Designing a nanobody against UPF0102 protein COS81_04430

The binder, a nanobody, covers a surface of the bacterial UPF0102 protein COS81_04430 formed by short helical stretches, strand residues and the loop at the chain's C-terminal end. Acidic side chains lie beside hydrophobic ones there, along with exposed backbone.

Target: MQEDIMNRKVLGALGEEKAKHYFQKKGYTVVSQNYQLHHGEIDLIVRAKKQLIFVEVKTRVSGQFGLPEESITYKKAKSLMRSVKYYLSRGNFEGFSWQIDLVAINLDEQGKAERFEHFENIIGA

Starting nanobody: QVQLVESGGGLVQAEGSLRLSCLVSGDSSRYAFMGWYRQAPGKQREFVARIFRFGRPSYADSVRGRFTISKDNSKKTLYLQMGSLQPEDTAVYYCRLRSDDSYWGQGTQVTVSS

Predicted structure:
Amino acid sequence: MQEDIMNRKVLGALGEEKAKHYFQKKGYTVVSQNYQLHHGEIDLIVRAKKQLIFVEVKTRVSGQFGLPEESITYKKAKSLMRSVKYYLSRGNFEGFSWQIDLVAINLDEQGKAERFEHFENIIGA
Amino acid sequence: QVQLVESGGGLVQAEGSLRLSCLVSGDSSRYAFMGWYRQAPGKQREFVARIFRFGRPSYADSVRGRFTISKDNSKKTLYLQMGSLQPEDTAVYYCRLRSDDSYWGQGTQVTVSS
């Protein structure tokens, strides 16, 4: 594994792909990946019937300190909620339920997930 | 600012129970998660249990099924109910509140004798 900024973006993208496949295996359809906003982004948006799940993906590699999910701060949670509300305002989602989830992934040196944990509904309105 | 004060530690025999409390004072409405960590002599501080502001609790594998984290918002208190205690649970237990920075208590000693 290389230790530069490009390697971190590659590892982040790998974590997001693993999260995508996890939700696909659970029967969800991917609505969007890396939905971009002026001041933020939503890593993954999935849907089943009239349920939307907005997913924040946090990835760490072997040897990095701290659990991936511990990087979530109050400011980040608030920013993510703002991004989600913007997304909802731009579409026709009448009657939909929605929630914001977190997926935490630890990867080994080969990019294989040595830990994969799904935290449901971590941010409230 | 935020201050955290743990209490409820002590000496208990194996298979016993303890309930730790963490009283939160100051502006505690702006946080991402709260949790419990522990540090045994000569070891690094390790995660025990965490609860996101509106989410379900999560636990380290070593304590899952034996410990329960909960909070009482009216009392501004985070709890750790510890059951089926073993000597390996002996440690100083710390309360943590993660806002944009982390706030830590001073810790409470739990000693489990065989």

All structures and effects on binding here are computed from a model of the interface, and none is measured. Numbering runs sequentially along each chain, without an antibody scheme. Every change is in the binder. Each mutant is made from, and compared with, the best design so far, called the baseline.

1. What follows from R53Q in CDR2 together with R98I in CDR3? Prediction: The pair is deleterious. Binder position 53 only grazes target Y74 with either side chain. Isoleucine at 98 rests against target E70 but cannot make arginine's hydrogen bond to its backbone. Binder R50 also loses its salt bridge to E70, and binder F52 leaves target E69. Weaker polar anchoring may be the cause, though this mutant alone cannot separate the changes.

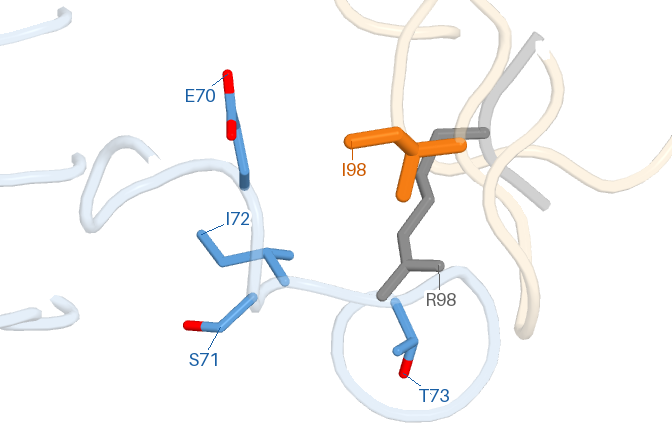
R98I beside target E70, S71, I72 and T73, with the old side chain gray, the new one orange and the target's residues blue. Each close-up shows one of several predicted models, with close polar atoms joined by dashes; the discussion ignores those that don't recur across predictions.

2. How does F52L, in CDR2, affect the design? Prediction: It is strongly deleterious. The phenylalanine lies against target E69, L102, F119 and I122, a largely hydrophobic patch. With leucine, the model cannot place the binder reliably. Leucine is also hydrophobic, so the size and flat face of the ring probably matter.

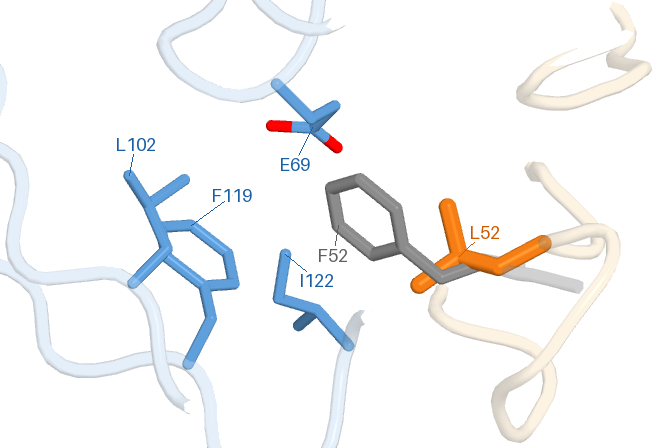
F52L with target E69, L102, F119 and I122.

3. What is the effect of F33V in CDR1 with R56L in CDR2? Prediction: Together they are highly deleterious. In the baseline, binder F33 presses on target E70, while binder R56 only brushes target E120. The mutant has no dependable binding geometry. Shrinking the ring could leave a gap, but the lost charge at 56 may also contribute.

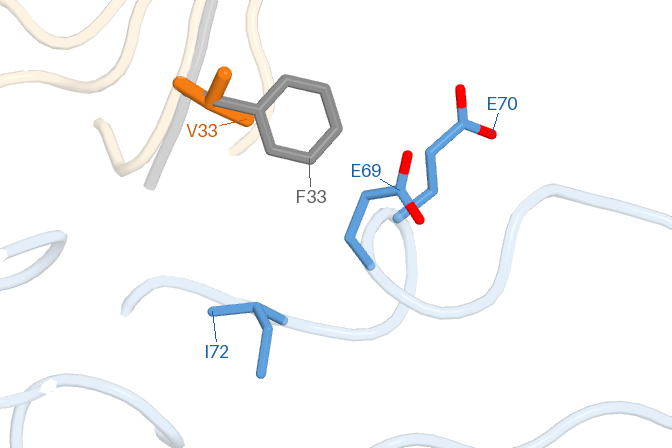
F33V overlaid on the baseline's pose, with target E69, E70 and I72.

4. How does R50M, in CDR2, fare? Prediction: The change is neutral, and the baseline stays. Arginine forms salt bridges with target E69 and E70 but sits near the like charge of target R115. Methionine keeps the packing on E69 and gives up both attraction and repulsion, which may roughly cancel. Binder R98 also loses its hydrogen bond to the E70 backbone, at no evident net cost.

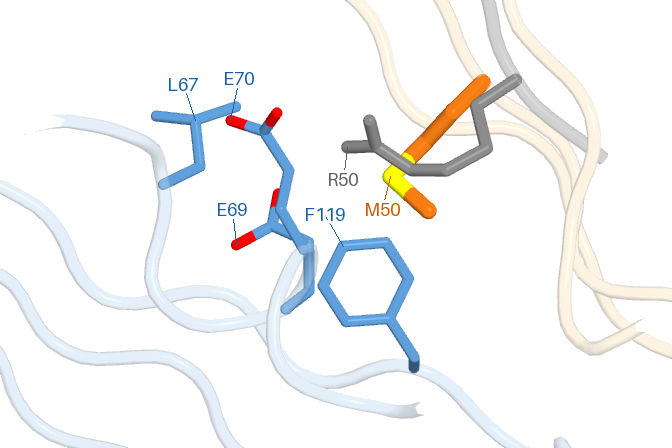
R50M with target L67, E69, E70 and F119.

5. What does D100S do in CDR3? Prediction: This substitution is severely deleterious. The aspartate hydrogen-bonds to the backbone of target Y74 and K75, near the start of a helix, where free amide groups tend to welcome a negative charge. Serine is shorter and uncharged, and the mutant's placement becomes uncertain. The carboxylate probably anchors this edge of the interface.

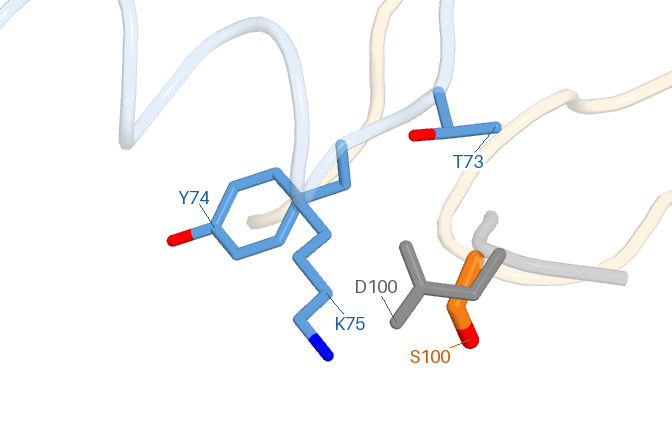
D100S with target T73, Y74 and K75.

6. What comes of combining F33G in CDR1 and F54Y in CDR2? Prediction: The combination is strongly deleterious. Glycine removes the side chain that covers target E70, and tyrosine adds a hydroxyl to the ring that touches target G124. No reliable complex emerges, so a cavity at 33 and a poor fit at 54 are both possible.

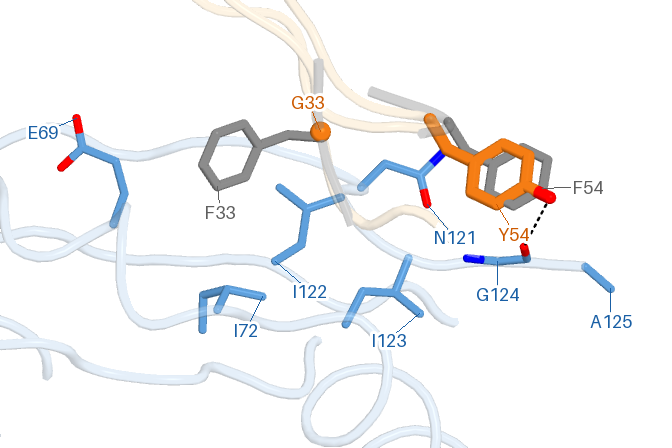
F54Y and F33G with target E69, I72 and N121 through A125.

7. What happens with R53Q alone? Prediction: It is beneficial, and this mutant becomes the baseline. The side chain trades a faint touch on target Y74 for an equally faint one on target I122, and binder R50 gains packing on target E70. These small shifts do not fully explain the gain. The result does point to R98I as the harmful change in mutant 1.

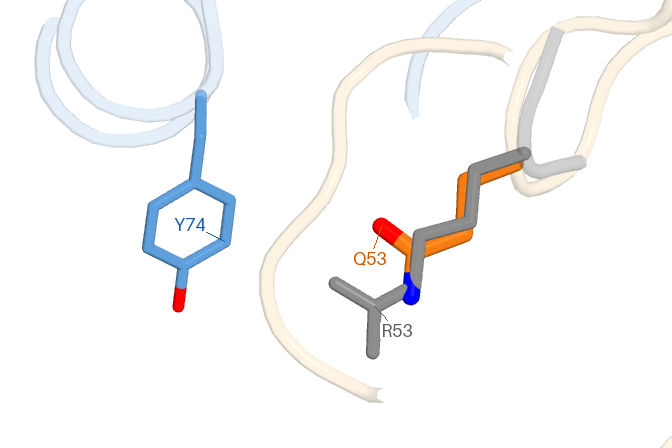
R53Q near target Y74.

8. How do A32N and F33V in CDR1 fare alongside R98F in CDR3? Prediction: The set is deleterious by a wide margin. In the baseline, the binder's small A32 fits against target I72 and T73, its F33 covers target E70, and its R98 bonds to the E70 backbone. The changes add polar bulk, remove a ring and remove a hydrogen-bond donor, respectively. The model finds no convincing arrangement, and any of them could be responsible.

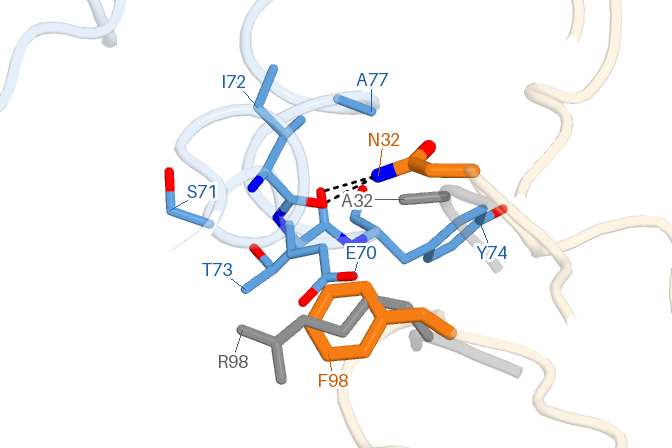
A32N and R98F with target E70 through Y74 and A77.

9. What is the result of F54T, R56K and S58N, all in CDR2? Prediction: They are jointly beneficial and are carried into a new baseline. Where binder F54 lay on target I123 and G124, threonine packs along N121, I122 and I123 and hydrogen-bonds to the N121 backbone. Binder position 56 exchanges a salt bridge with target E120 for packing on N121. Binder N58 keeps serine's contact with target F119 and adds a hydrogen bond to target E117.

Elsewhere, binder R98 gains a bond to the target I72 backbone, while binder R50 and F52 lose packing on target E69 and I72, respectively. The new hydrogen bonds plausibly outweigh the losses, but no single change can take the credit.

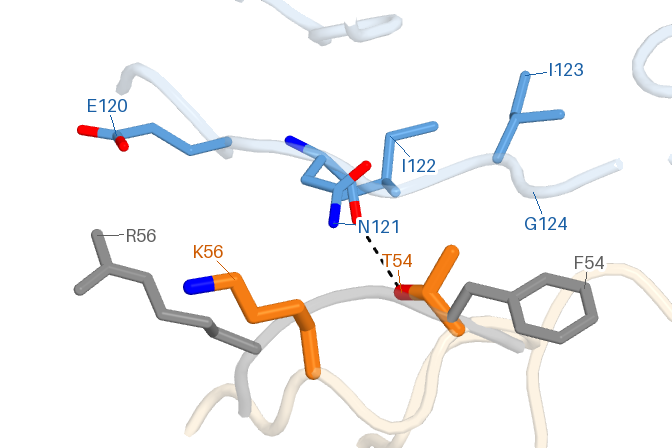
F54T and R56K with target E120 through G124.

10. What follows from F33I in CDR1 with K56T in CDR2? Prediction: A strongly deleterious effect results. Isoleucine sits on target P68 and E69 instead of E70, and threonine replaces lysine's packing on target N121 with a hydrogen bond to its backbone. Binder Y37 and R50 pick up contacts in the P68 and E69 stretch, while binder R30 and A32 come away from target I72, T73 and Y74. The binder seems to shift at the expense of CDR1, perhaps because the ring at 33 is missing.

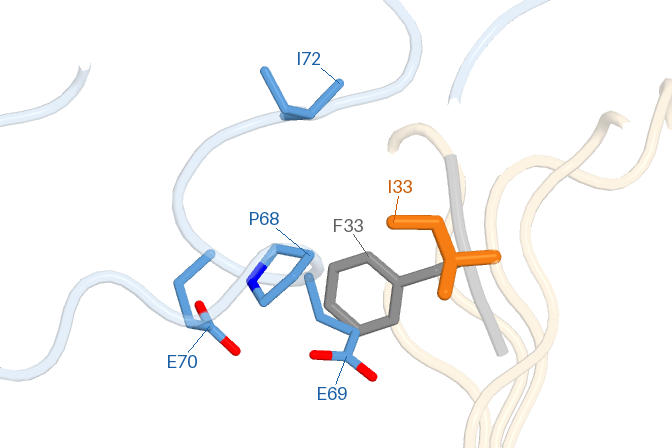
F33I with target P68, E69, E70 and I72.

11. How does the design respond to R30L in CDR1 plus T54L and N58F in CDR2? Prediction: The net effect is deleterious. Binder L30 still touches target Y74, without arginine's like charge near target K78. Binder L54 loses threonine's bond to the target N121 backbone but packs from N121 through G124, and both it and binder Q53 make backbone hydrogen bonds with target I122. Binder F58 packs on target E117 and F119 without asparagine's hydrogen bond. Binder R50 and F52 gain packing on target E69, while binder K56 leaves N121. With so many gains, the contacts do not readily explain the decline.

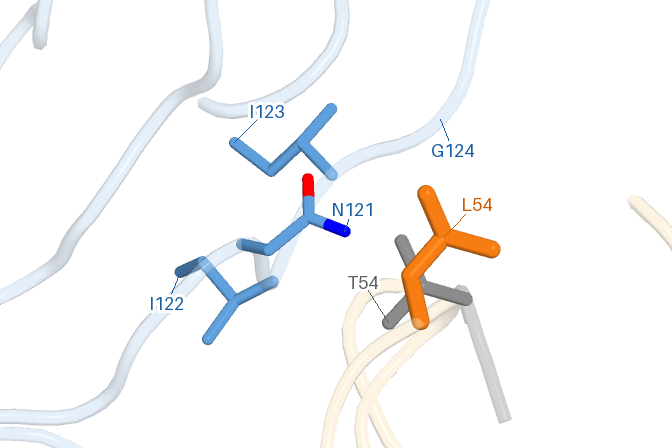
T54L with target N121, I122, I123 and G124.

12. What does F52L do in the current baseline? Prediction: It is very deleterious here too. Phenylalanine touches target F119 and I122, whereas leucine reaches only I122. Binder T54 also loses its packing on I122, and the hydrogen bonds from binder N58 to target E117 and from binder R98 to the target I72 backbone disappear. The ring appears to help seat other binder residues as well.

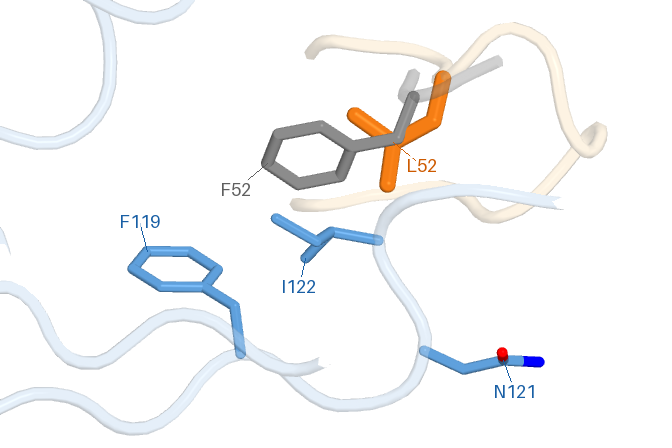
F52L with target F119, N121 and I122.

13. What about F52S in CDR2 combined with R96Y and S99Y in CDR3? Prediction: This mutant falls far behind, making the changes strongly deleterious as a group. Serine removes the ring from target F119 and I122, and tyrosine at 96 cannot keep the salt bridge to target E70. Tyrosine at 99 adds bulk where the binder's backbone bonds to that of target Y74. The complex is too uncertain to read. Losing F52 might suffice, so little can be concluded about the tyrosines.

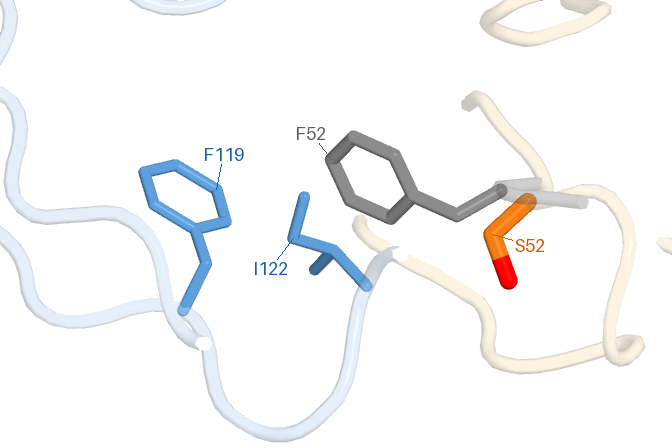
F52S overlaid on the baseline's pose, with target F119 and I122.

14. How do T54L and K56R work together in CDR2? Prediction: The pair is beneficial and forms the new baseline. Leucine again gives up threonine's bond to the target N121 backbone, packs from N121 through G124, and joins binder Q53 in backbone bonding to target I122. Arginine at 56 makes no lasting contact, whereas lysine touched N121. Binder F52 gains target L102, and binder R50 moves its packing from target E70 to E69, although binder N58 loses its bond to target E117.

Closer backbone pairing along the target's terminal loop is a plausible source of the gain. Since T54L also appears in mutant 11, the decline there may come from R30L, N58F or retaining K56.

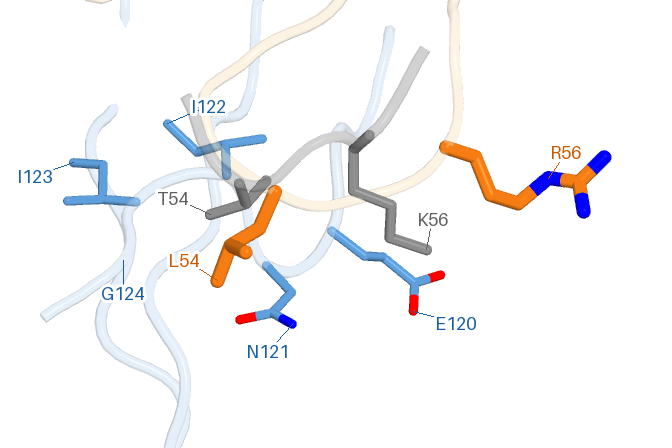
T54L and K56R with target E120 through G124.

15. With CDR2 in this form, what is the effect of F52L? Prediction: Once more it is severely deleterious. The baseline's ring spans target E69, L102, F119 and I122, and leucine leaves the binder without a trustworthy position. The same result in different backgrounds suggests that this patch needs a broad aromatic side chain.

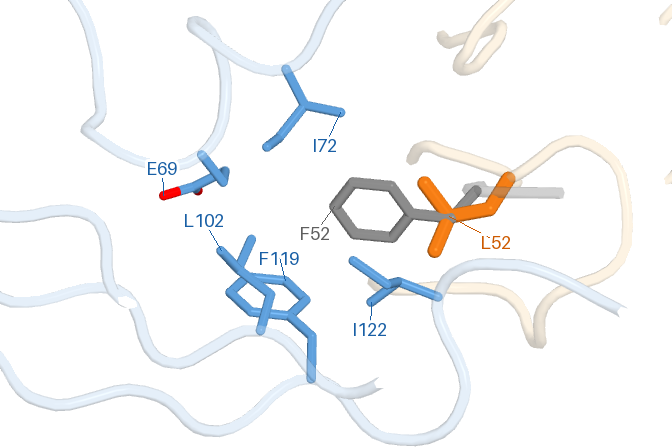
F52L with target E69, I72, L102, F119 and I122.

16. What comes of F33M, Q53L and D100N, one in each CDR? Prediction: Their combined effect is highly deleterious. In the baseline, binder F33 lies on target E70 and I72. Binder Q53 packs on target I123 and bonds to the backbone of I122 and G124, while binder D100 packs on target K75 and bonds to its backbone. The mutant loses a ring, a polar amide and a negative charge, and does not dock convincingly. The cost cannot be divided among them, though D100N fits the idea that this position needs its charge.

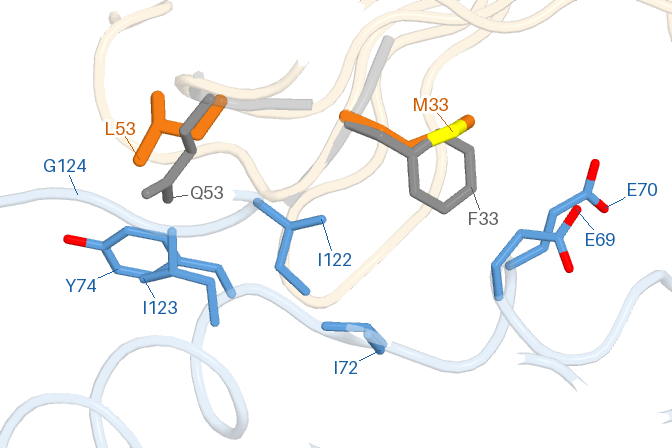
Q53L and F33M with target E69, E70, I72, Y74 and I122 through G124.

17. What is the outcome of Y31L in CDR1 with L54Y in CDR2? Prediction: These changes are strongly deleterious, and the baseline stands. Binder position 31 hardly meets target Y74 before or after. Tyrosine at 54 keeps target I123 and G124 but loses leucine's packing on N121 and I122, and the backbone bonds from binder positions 53 and 54 to I122 vanish. Binder F33 and F52 also lose target I72 and L102, respectively. The bulky ring may hold CDR2 away from the loop, although Y31L could contribute by altering CDR1.

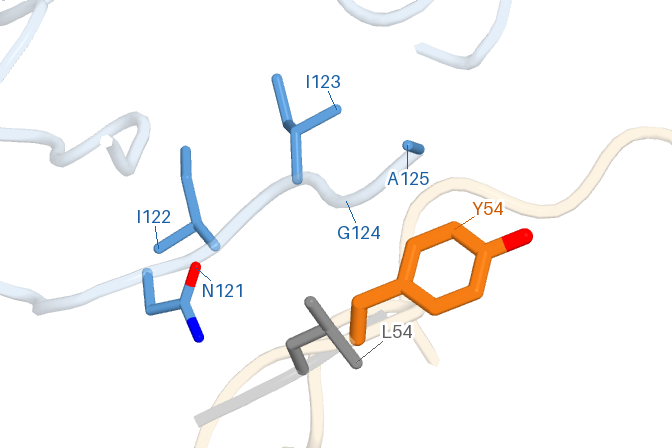
L54Y with target N121 through A125.

The best design overall is mutant 14, which differs from the start by R53Q, F54L and S58N, with arginine restored at 56. It is predicted to bind far better than the starting nanobody, and its interface is modelled with confidence.

Final nanobody: QVQLVESGGGLVQAEGSLRLSCLVSGDSSRYAFMGWYRQAPGKQREFVARIFQLGRPNYADSVRGRFTISKDNSKKTLYLQMGSLQPEDTAVYYCRLRSDDSYWGQGTQVTVSS

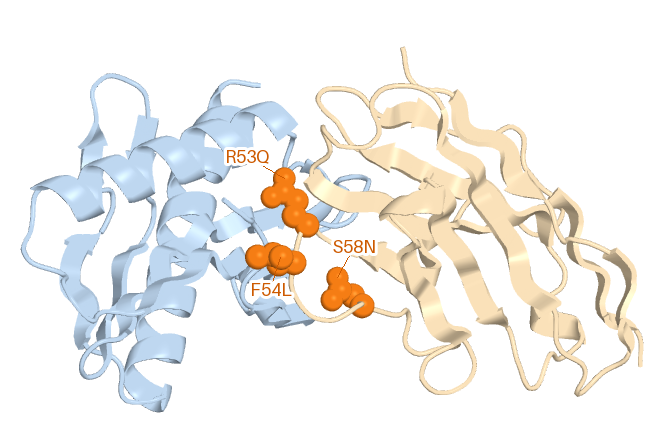
The whole final complex, with the target pale blue, the binder pale orange and the side chains that differ from the start as orange spheres.

For this target, the predictions most clearly favor phenylalanine at binder position 52, over the target's L102, F119 and I122, and aspartate at binder position 100, against the backbone around target K75. Around target E70 and I72, they favor arginine at binder position 98 and probably phenylalanine at 33, though 33 is never changed alone. Binder Y37 and R96 supply further polar contacts to E70, while position 50 accepts methionine as well as arginine.

Along the target's N121 to G124 loop, the predictions favor a CDR2 that pairs backbone to backbone through positions 53 to 55. The best combination has glutamine at 53, a medium-sized leucine at 54 and asparagine at 58, beside target F119. They argue against shrinking F52, removing the charge of D100 or making 98 hydrophobic, and, less directly, against replacing the ring at 33 or putting tyrosine at 54.